Nanobody mutations at a rose ribonuclease H-like domain

A glutamate in a loop at the foot of a strand marks this site on the target, a putative ribonuclease H-like domain-containing protein from Rosa. The site also takes in the strand itself, neighboring loops and a partly hydrophobic helical surface. Every structure and binding outcome described here was computed rather than measured.

Target sequence: MGIWSIWKNKNSMLWDNTSRPAADLFLSAMTWLDEFKKAQASSEINRSQGIERWQPAQGSLVKINVDGAFLPSLNHGGLGGIVQDSNGQFMGALDHSVPHISSAKQAELLAIRVGLDLLQQLHLDRAIVETDCLTVVQDIAYKNAALTEFGSIIDDILMLLRSMPEVQIKYAPWSCNKVAHRLASIGSESHKNETWLTHSPSCIADVLLYDCNLLNH

Starting nanobody: QVQLVESGGGLVQAGGSLKVSCAASGRTFSELSMAWFRQAPGKEREFVSGINLYGDTRYADSVKGRFTISRDNTKNTVSLQMDSLKPEDTAVYYCAAVDALSGAPSSEEFYDYWGQGTQVTVSS

Computed backbone of the complex, before any changes:
Amino acid sequence: MGIWSIWKNKNSMLWDNTSRPAADLFLSAMTWLDEFKKAQASSEINRSQGIERWQPAQGSLVKINVDGAFLPSLNHGGLGGIVQDSNGQFMGALDHSVPHISSAKQAELLAIRVGLDLLQQLHLDRAIVETDCLTVVQDIAYKNAALTEFGSIIDDILMLLRSMPEVQIKYAPWSCNKVAHRLASIGSESHKNETWLTHSPSCIADVLLYDCNLLNH
Amino acid sequence: QVQLVESGGGLVQAGGSLKVSCAASGRTFSELSMAWFRQAPGKEREFVSGINLYGDTRYADSVKGRFTISRDNTKNTVSLQMDSLKPEDTAVYYCAAVDALSGAPSSEEFYDYWGQGTQVTVSS
Repeated sequence: MGIWSIWKNKNSMLWDNTSRPAADLFLSAMTWLDEFKKAQASSEINRSQGIERWQPAQGSLVKINVDGAFLPSLNHGGLGGIVQDSNGQFMGALDHSVPHISSAKQAELLAIRVGLDLLQQLHLDRAIVETDCLTVVQDIAYKNAALTEFGSIIDDILMLLRSMPEVQIKYAPWSCNKVAHRLASIGSESHKNETWLTHSPSCIADVLLYDCNLLNH
Repeated sequence: QVQLVESGGGLVQAGGSLKVSCAASGRTFSELSMAWFRQAPGKEREFVSGINLYGDTRYADSVKGRFTISRDNTKNTVSLQMDSLKPEDTAVYYCAAVDALSGAPSSEEFYDYWGQGTQVTVSS
């Protein structure tokens, strides 16, 4: 549970419910702690099974991880993005709410585009963009005409890539993309667009610390 | 997993031409961004030219107008035609690749797969 998300999500409405605010925060923190312990145990099992974990980009490159969430019953989604330097330290993040979308693939494409926009906003012109959606990477690579309704998003992505020749987009497994997943999920429920350029949101602080500690950086 | 093997290096007189080639094996070549780097004795490895999966090309300023990169997806090869060679072009030429969408970046840290290199020597 992150203090920024509560503050950004009409904090007065949550705090004005005085019968439950402290109890709700405590239950959320306990749930989050339980989810962290489960993720830690799953990471140990995944390591013994050879499952990859997030790693920073080599050298002086930054990495941005992106994810799109889609709620099919609501035709609504969320976009998440997190920028970390070569030591795993926070450089920027976003969670965006996206109304009126039709598929998970659309959310993933929008996540890549907004992630590239964030790199431009941060003036970061040497970076790796990671997505866990291999089919989207392949669709961009082949400019697949079978999904022409997303062609304009793909064209935007290609134009951004050509304008940033020191940026690349790669596939990374889901297990390497957990912060972006968290942010996308928050965005799908928040109905707000939030961007952090200076301080990391508290809702991801534990996952960021976990990534840094595991990589021994 | 991708394996890269360079060929076509050799000795050539200044002002001459030489073509180096890189054969890729393993995963789908048409999904790779490819580049040539070179390293002269006592110097750091430097970018020469790159080509992405769409055929967009980039060149280091020192080789623009003299070198031409191309790819042949049917033979899984990338080639570098080097014209108007100078003694300063003497180096080991390395083929590099990455399975990523890119504008053919010029930093070696973007590339995951590397060949063992081929020597190009330009005599004066």

In the starting model, the nanobody's CDR3 lay along that glutamate, Glu166, and the following strand, while CDR1 and CDR2 met the helices. Both chains are numbered sequentially, without an antibody scheme. Each step mutated the parent sequence, meaning the best nanobody up to that point.

Step 1 was Asp56Lys/Ser106Gly/Ser107Thr. In CDR2, Asp56 had formed a salt bridge with target Arg162, while Ser106 and Ser107 in CDR3 had hydrogen-bonded to target Glu166 and Arg126, respectively. The combination was predicted to weaken binding and was dropped. The nanobody shifted, and all three interactions disappeared, although Thr107 found a hydrogen bond to Glu166. Placing lysine near an arginine may have contributed, but that mutation was not tested alone.

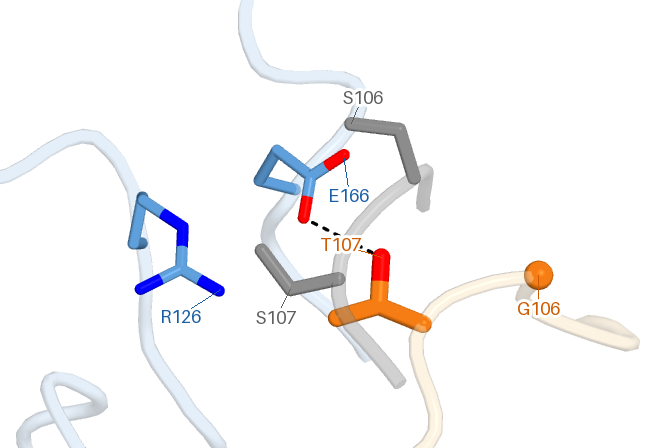
Ser106Gly/Ser107Thr beside target Arg126 and Glu166, with old side chains in gray, new ones in orange and target residues in blue. Here and below, any dashes link polar atoms that lie close in one sampled model; a bond that most other predictions lack is treated as absent in the text.

Step 2 made Val98Ile/Ala104Gly/Phe110Tyr in CDR3. Val98 and Ala104 had only grazed the target, whereas Phe110 had rested against target Leu61, Arg126, Ile128, Glu166 and Gln168, with its backbone hydrogen-bonded to Gln168. This variant was expected to be a much weaker binder and was set aside. Tyr110 bonded to the Glu166 backbone but lost Arg126, Ile128 and the Gln168 hydrogen bond. Accommodating the hydroxyl may have pulled the ring out of its seat.

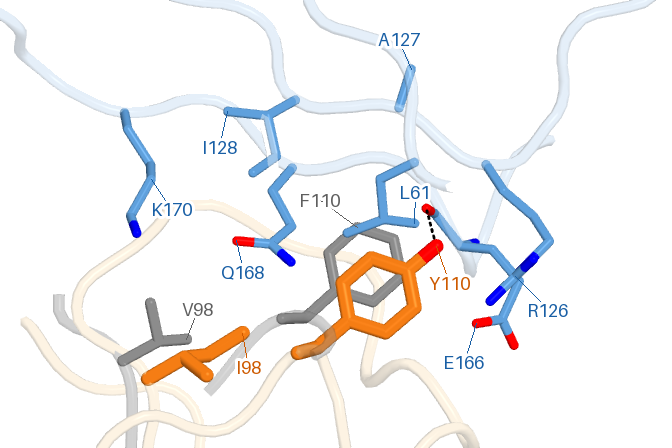
Val98Ile/Phe110Tyr near target Leu61, Arg126, Ile128, Glu166, Gln168 and Lys170.

Step 3, Ala104Gly/Glu109Thr/Phe110Tyr, repeated two of those mutations and replaced Glu109, which had touched target Leu61, hydrogen-bonded to the Ser60 backbone and formed a salt bridge with Arg126. It was predicted to impair binding severely, so the parent sequence stood. No reliable pose emerged, leaving no contacts to explain the result.

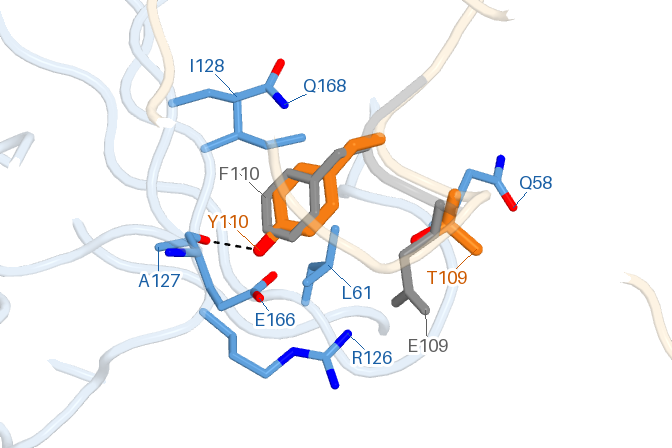
Glu109Thr/Phe110Tyr with target Gln58, Leu61, Arg126, Ile128, Glu166 and Gln168.

Step 4 was Glu31Gln/Ala100Gly. Glu31 in CDR1 had leaned on and hydrogen-bonded to target Tyr142, and Ala100 in CDR3 had lain against target Gln168 and Lys170. Predicted binding was about the same, and the pair was not kept. Gln31 preserved both Tyr142 interactions, suggesting that they needed no charge, while Gly100 only brushed the strand.

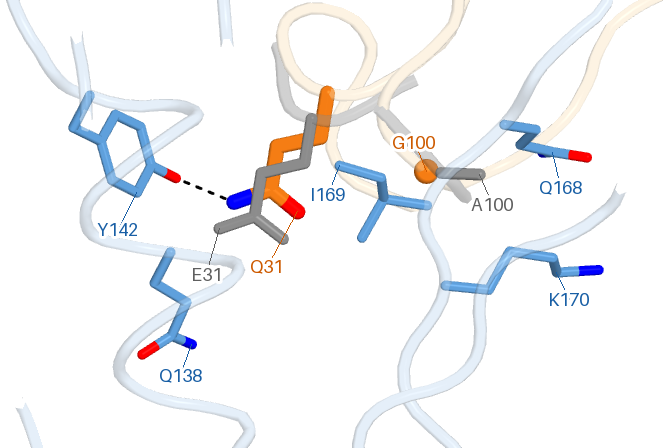
Glu31Gln/Ala100Gly alongside target Gln138, Tyr142, Gln168, Ile169 and Lys170.

Step 5 introduced Tyr54Trp in CDR2. The tyrosine had contacted target Ala141 and Leu158 and hydrogen-bonded to the Ile140 backbone. The mutation was predicted to strengthen binding and entered the parent sequence. Trp54 covered target Ile140, Ala141, Leu158 and Leu161 and hydrogen-bonded to the Ala141 backbone. The larger indole probably filled this hydrophobic surface between helices more fully while still supplying a hydrogen-bond donor.

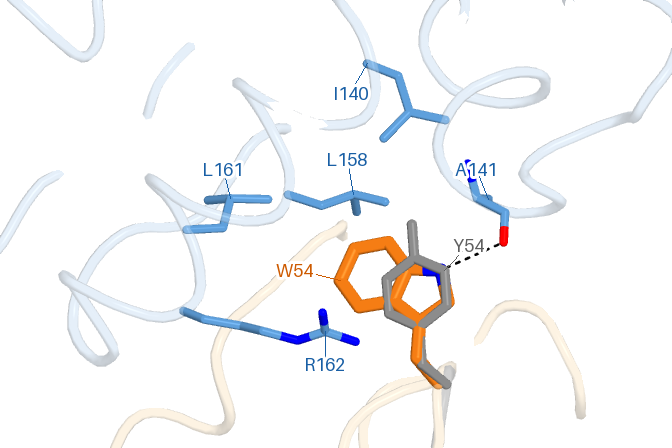
Tyr54Trp among target Ile140, Ala141, Leu158, Leu161 and Arg162.

Step 6, Pro105Lys, replaced a CDR3 proline that had sat against target Glu166. It was predicted to weaken binding greatly and was discarded. The complex could not be modelled with confidence, so the cause was uncertain. Proline restricts the backbone, and its effect on loop shape may have mattered more than any attraction between lysine and the glutamate.

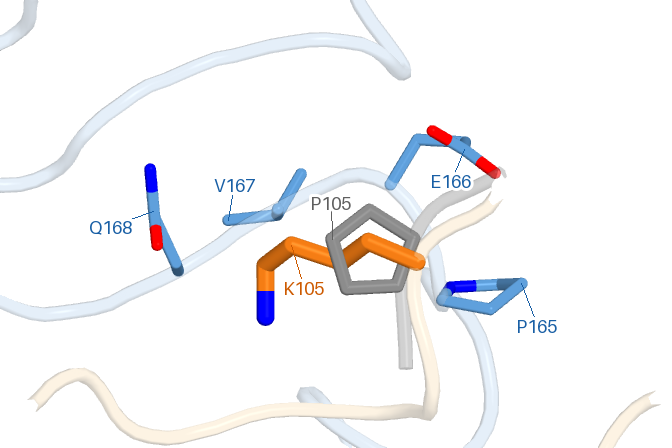
Pro105Lys next to target Pro165, Glu166, Val167 and Gln168.

In step 7, Ser102Lys changed a CDR3 residue that had contacted target Gln168. The result was expected to be a far weaker binder and was not carried forward. Again there was no dependable pose to inspect. A long, charged side chain may simply not have fitted where the loop ran close to the strand.

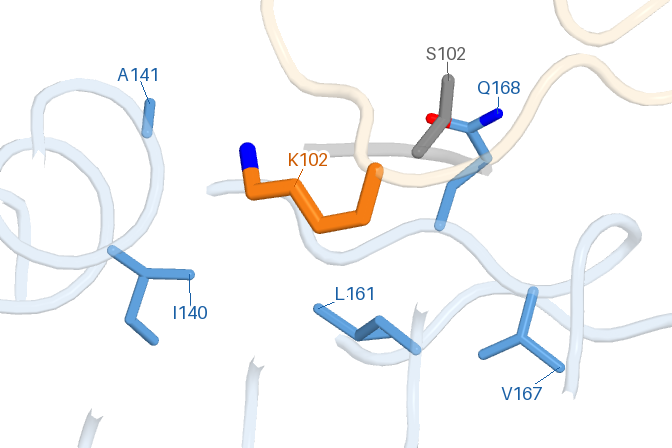
Ser102Lys with target Ile140, Ala141, Leu161, Val167 and Gln168.

Step 8 combined Gly103Pro/Glu109Asp/Asp112Glu in CDR3. Gly103 had made only glancing contacts, Glu109 had engaged target Ser60, Leu61 and Arg126, and Asp112 had paired with target Lys170. Together they were predicted to improve binding, and all three were kept. Pro103 settled against target Pro165, Val167 and Gln168, Glu112 retained the Lys170 salt bridge, and Asp109 held only Leu61. Nanobody Ser102 and Arg58 also gained hydrogen bonds, to Gln168 and the Pro165 backbone respectively. Proline plausibly added surface and stiffened the loop, though its share could not be separated from the others.

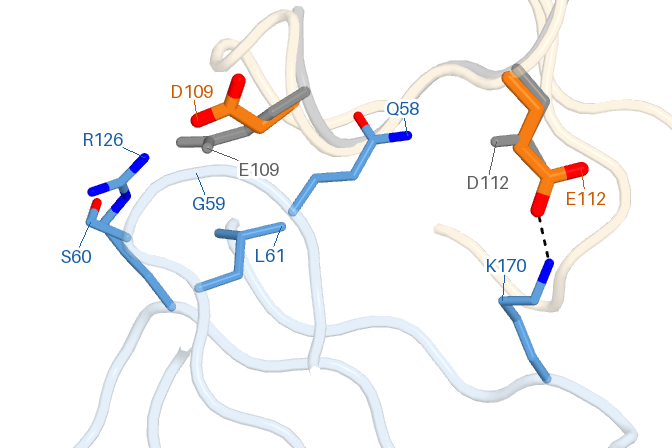
Glu109Asp/Asp112Glu near target Gln58, Gly59, Ser60, Leu61, Arg126 and Lys170.

Step 9 was Arg58Tyr/Ser106Gly/Phe110Arg. All three original residues had met target Glu166: Arg58 of CDR2 through a salt bridge, Ser106 through hydrogen bonds and Phe110 through packing. The set was predicted to impair binding sharply and was rejected. Tyr58 made no lasting contact, Gly106 hardly reached Glu166, and Arg110 bonded to its backbone but lost target Arg126 and Ile128. Stripping partners from the glutamate and putting a positive charge near Arg126 could both have been costly.

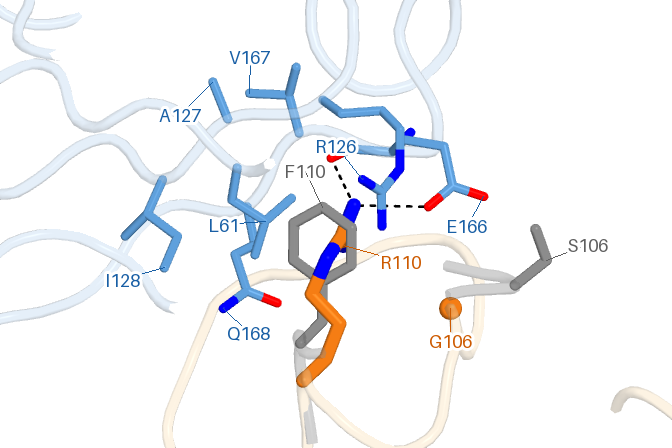
Ser106Gly/Phe110Arg beside target Leu61, Arg126, Ile128, Glu166 and Gln168.

Step 10 made Arg58Lys alone, replacing the arginine that had linked target Glu166 and the Pro165 backbone. Although the charge was conserved, the variant was expected to be a weaker binder, and arginine stayed. Lys58 scarcely met Glu166, while nanobody Ser102 lost its hydrogen bond and Pro103 lost much of its packing. Arginine's reach and multiple donors probably helped hold this arrangement together.

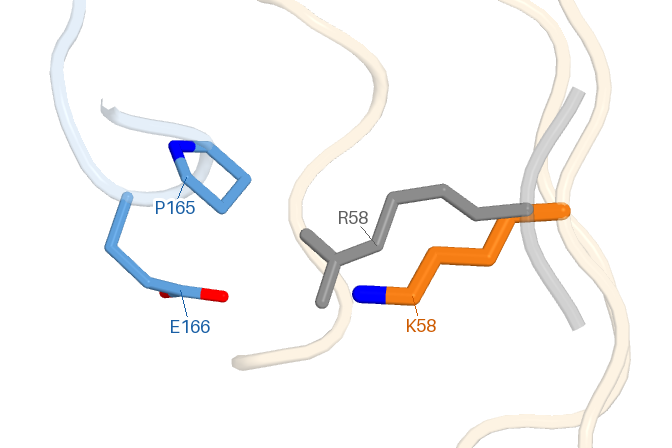
Arg58Lys opposite target Pro165 and Glu166.

Step 11, Pro105Trp/Ser107Ala, changed the proline resting on target Glu166 and the serine bonded to target Arg126. It was predicted to weaken binding substantially, leaving the parent sequence unchanged. Both new residues only skimmed the target. Nanobody Trp54 and Ala104 gained contacts, but Arg58 lost both its interactions and Ser102 its hydrogen bond. Taken with step 6, this suggested that the loop depended on Pro105 or had little room there for a large residue.

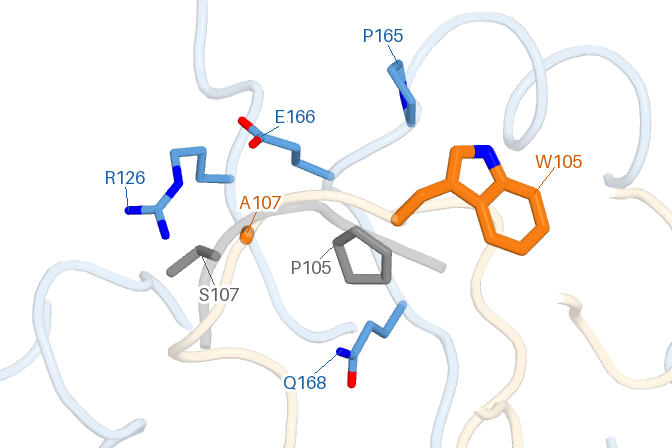
Pro105Trp/Ser107Ala with target Arg126, Pro165, Glu166 and Gln168.

Step 12 was Ser30Ile/Ser107Gly. Ser30 in CDR1 had made no consistent contact, and Ser107 had still been bonded to target Arg126. The pair was predicted to strengthen binding and joined the parent sequence. Ile30 lay across target Val137, Gln138, Ala141 and Tyr142. Its neighbor Phe29 now reached target Leu134 and Tyr171 and made a backbone hydrogen bond to Gln138. This added hydrophobic coverage probably outweighed several losses: the hydrogen bonds of nanobody Ser107 and Glu31, the Arg58 salt bridge and the contact of Pro103 with target Val167.

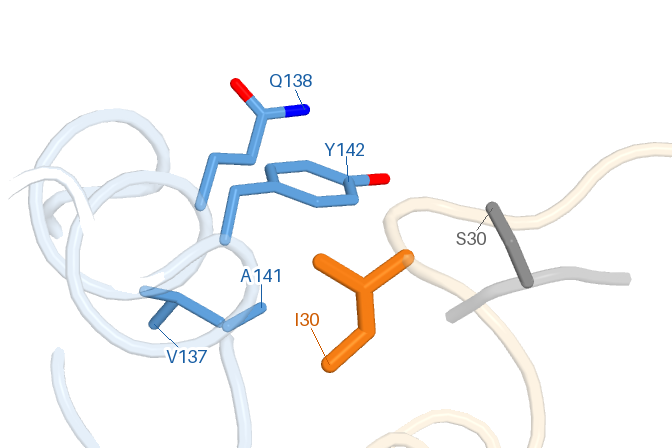
Ser30Ile against target Val137, Gln138, Ala141 and Tyr142, with the old nanobody overlaid on the new pose.

Step 13 made Leu101Val in CDR3. Leu101 had touched target Val137, Ile140, Ala141 and Ile169 and shared a backbone-to-backbone hydrogen bond with Ile169. Binding was predicted to change little, so leucine remained. Val101 kept that bond and the contacts with Ile140 and Ala141, which apparently sufficed without the rest of the packing.

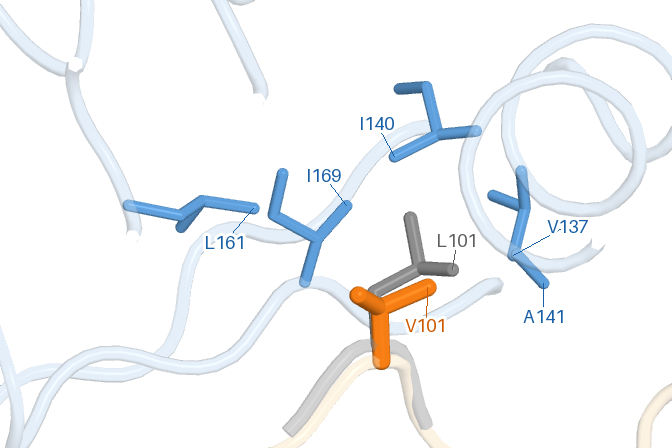
Leu101Val amid target Val137, Ile140, Ala141, Leu161 and Ile169.

Step 14 was Ile30Val/Ser106His/Glu112Gln. Ile30 had spanned the target helix from Val137 to Tyr142, Ser106 by now only grazed target Glu166, and Glu112 had paired with target Lys170. The variant was expected to bind about as well as the parent sequence and was not adopted. Val30 kept target Gln138 and Ala141, His106 had no stable partner, and Gln112 lost the salt bridge. That bridge may have been worth little, although opposing effects could have cancelled.

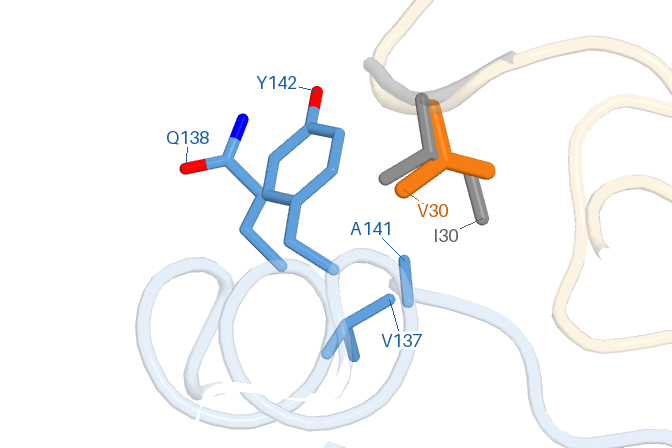
Ile30Val beside target Val137, Gln138, Ala141 and Tyr142.

The best design came from step 12 and carried Ser30Ile/Tyr54Trp/Gly103Pro/Ser107Gly/Glu109Asp/Asp112Glu. Its interface was modelled with confidence, and it was expected to be a much stronger binder than the starting nanobody.

Final sequence: QVQLVESGGGLVQAGGSLKVSCAASGRTFIELSMAWFRQAPGKEREFVSGINLWGDTRYADSVKGRFTISRDNTKNTVSLQMDSLKPEDTAVYYCAAVDALSPAPSGEDFYEYWGQGTQVTVSS

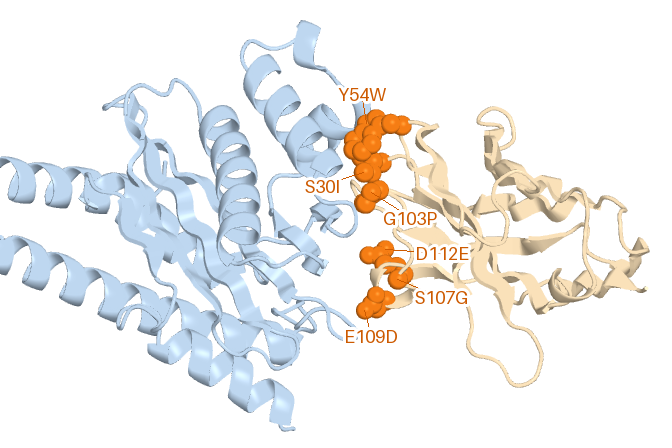
The whole final complex, with the target in pale blue, the nanobody in pale orange and side chains that differ from the start as orange spheres.

Overall, the predictions favored hydrophobic coverage of the target's helices: tryptophan at nanobody position 54, Phe29 beside a branched aliphatic residue at 30, and leucine or valine at 101, backbone-bonded to target Ile169. Along the target's Pro165 to Gln168 stretch, they favored a compact CDR3 with Ser102, Pro103 and Pro105. Near target Leu61 and Arg126, they favored phenylalanine at nanobody position 110 and an acidic residue at 109, although that evidence, like the evidence for Ile30 and Pro103, came only from combined mutations.

Nanobody positions 31, 100 and 112 appeared to tolerate modest changes, and results at 106 and 107 varied with the substitution and its context. Arginine was preferred to lysine at 58, though its contacts had faded in the final model. The predictions argued against lysine at 102 or 105 and, less directly, against tryptophan at 105, tyrosine or arginine at 110, and a positive charge at 56 near target Arg162.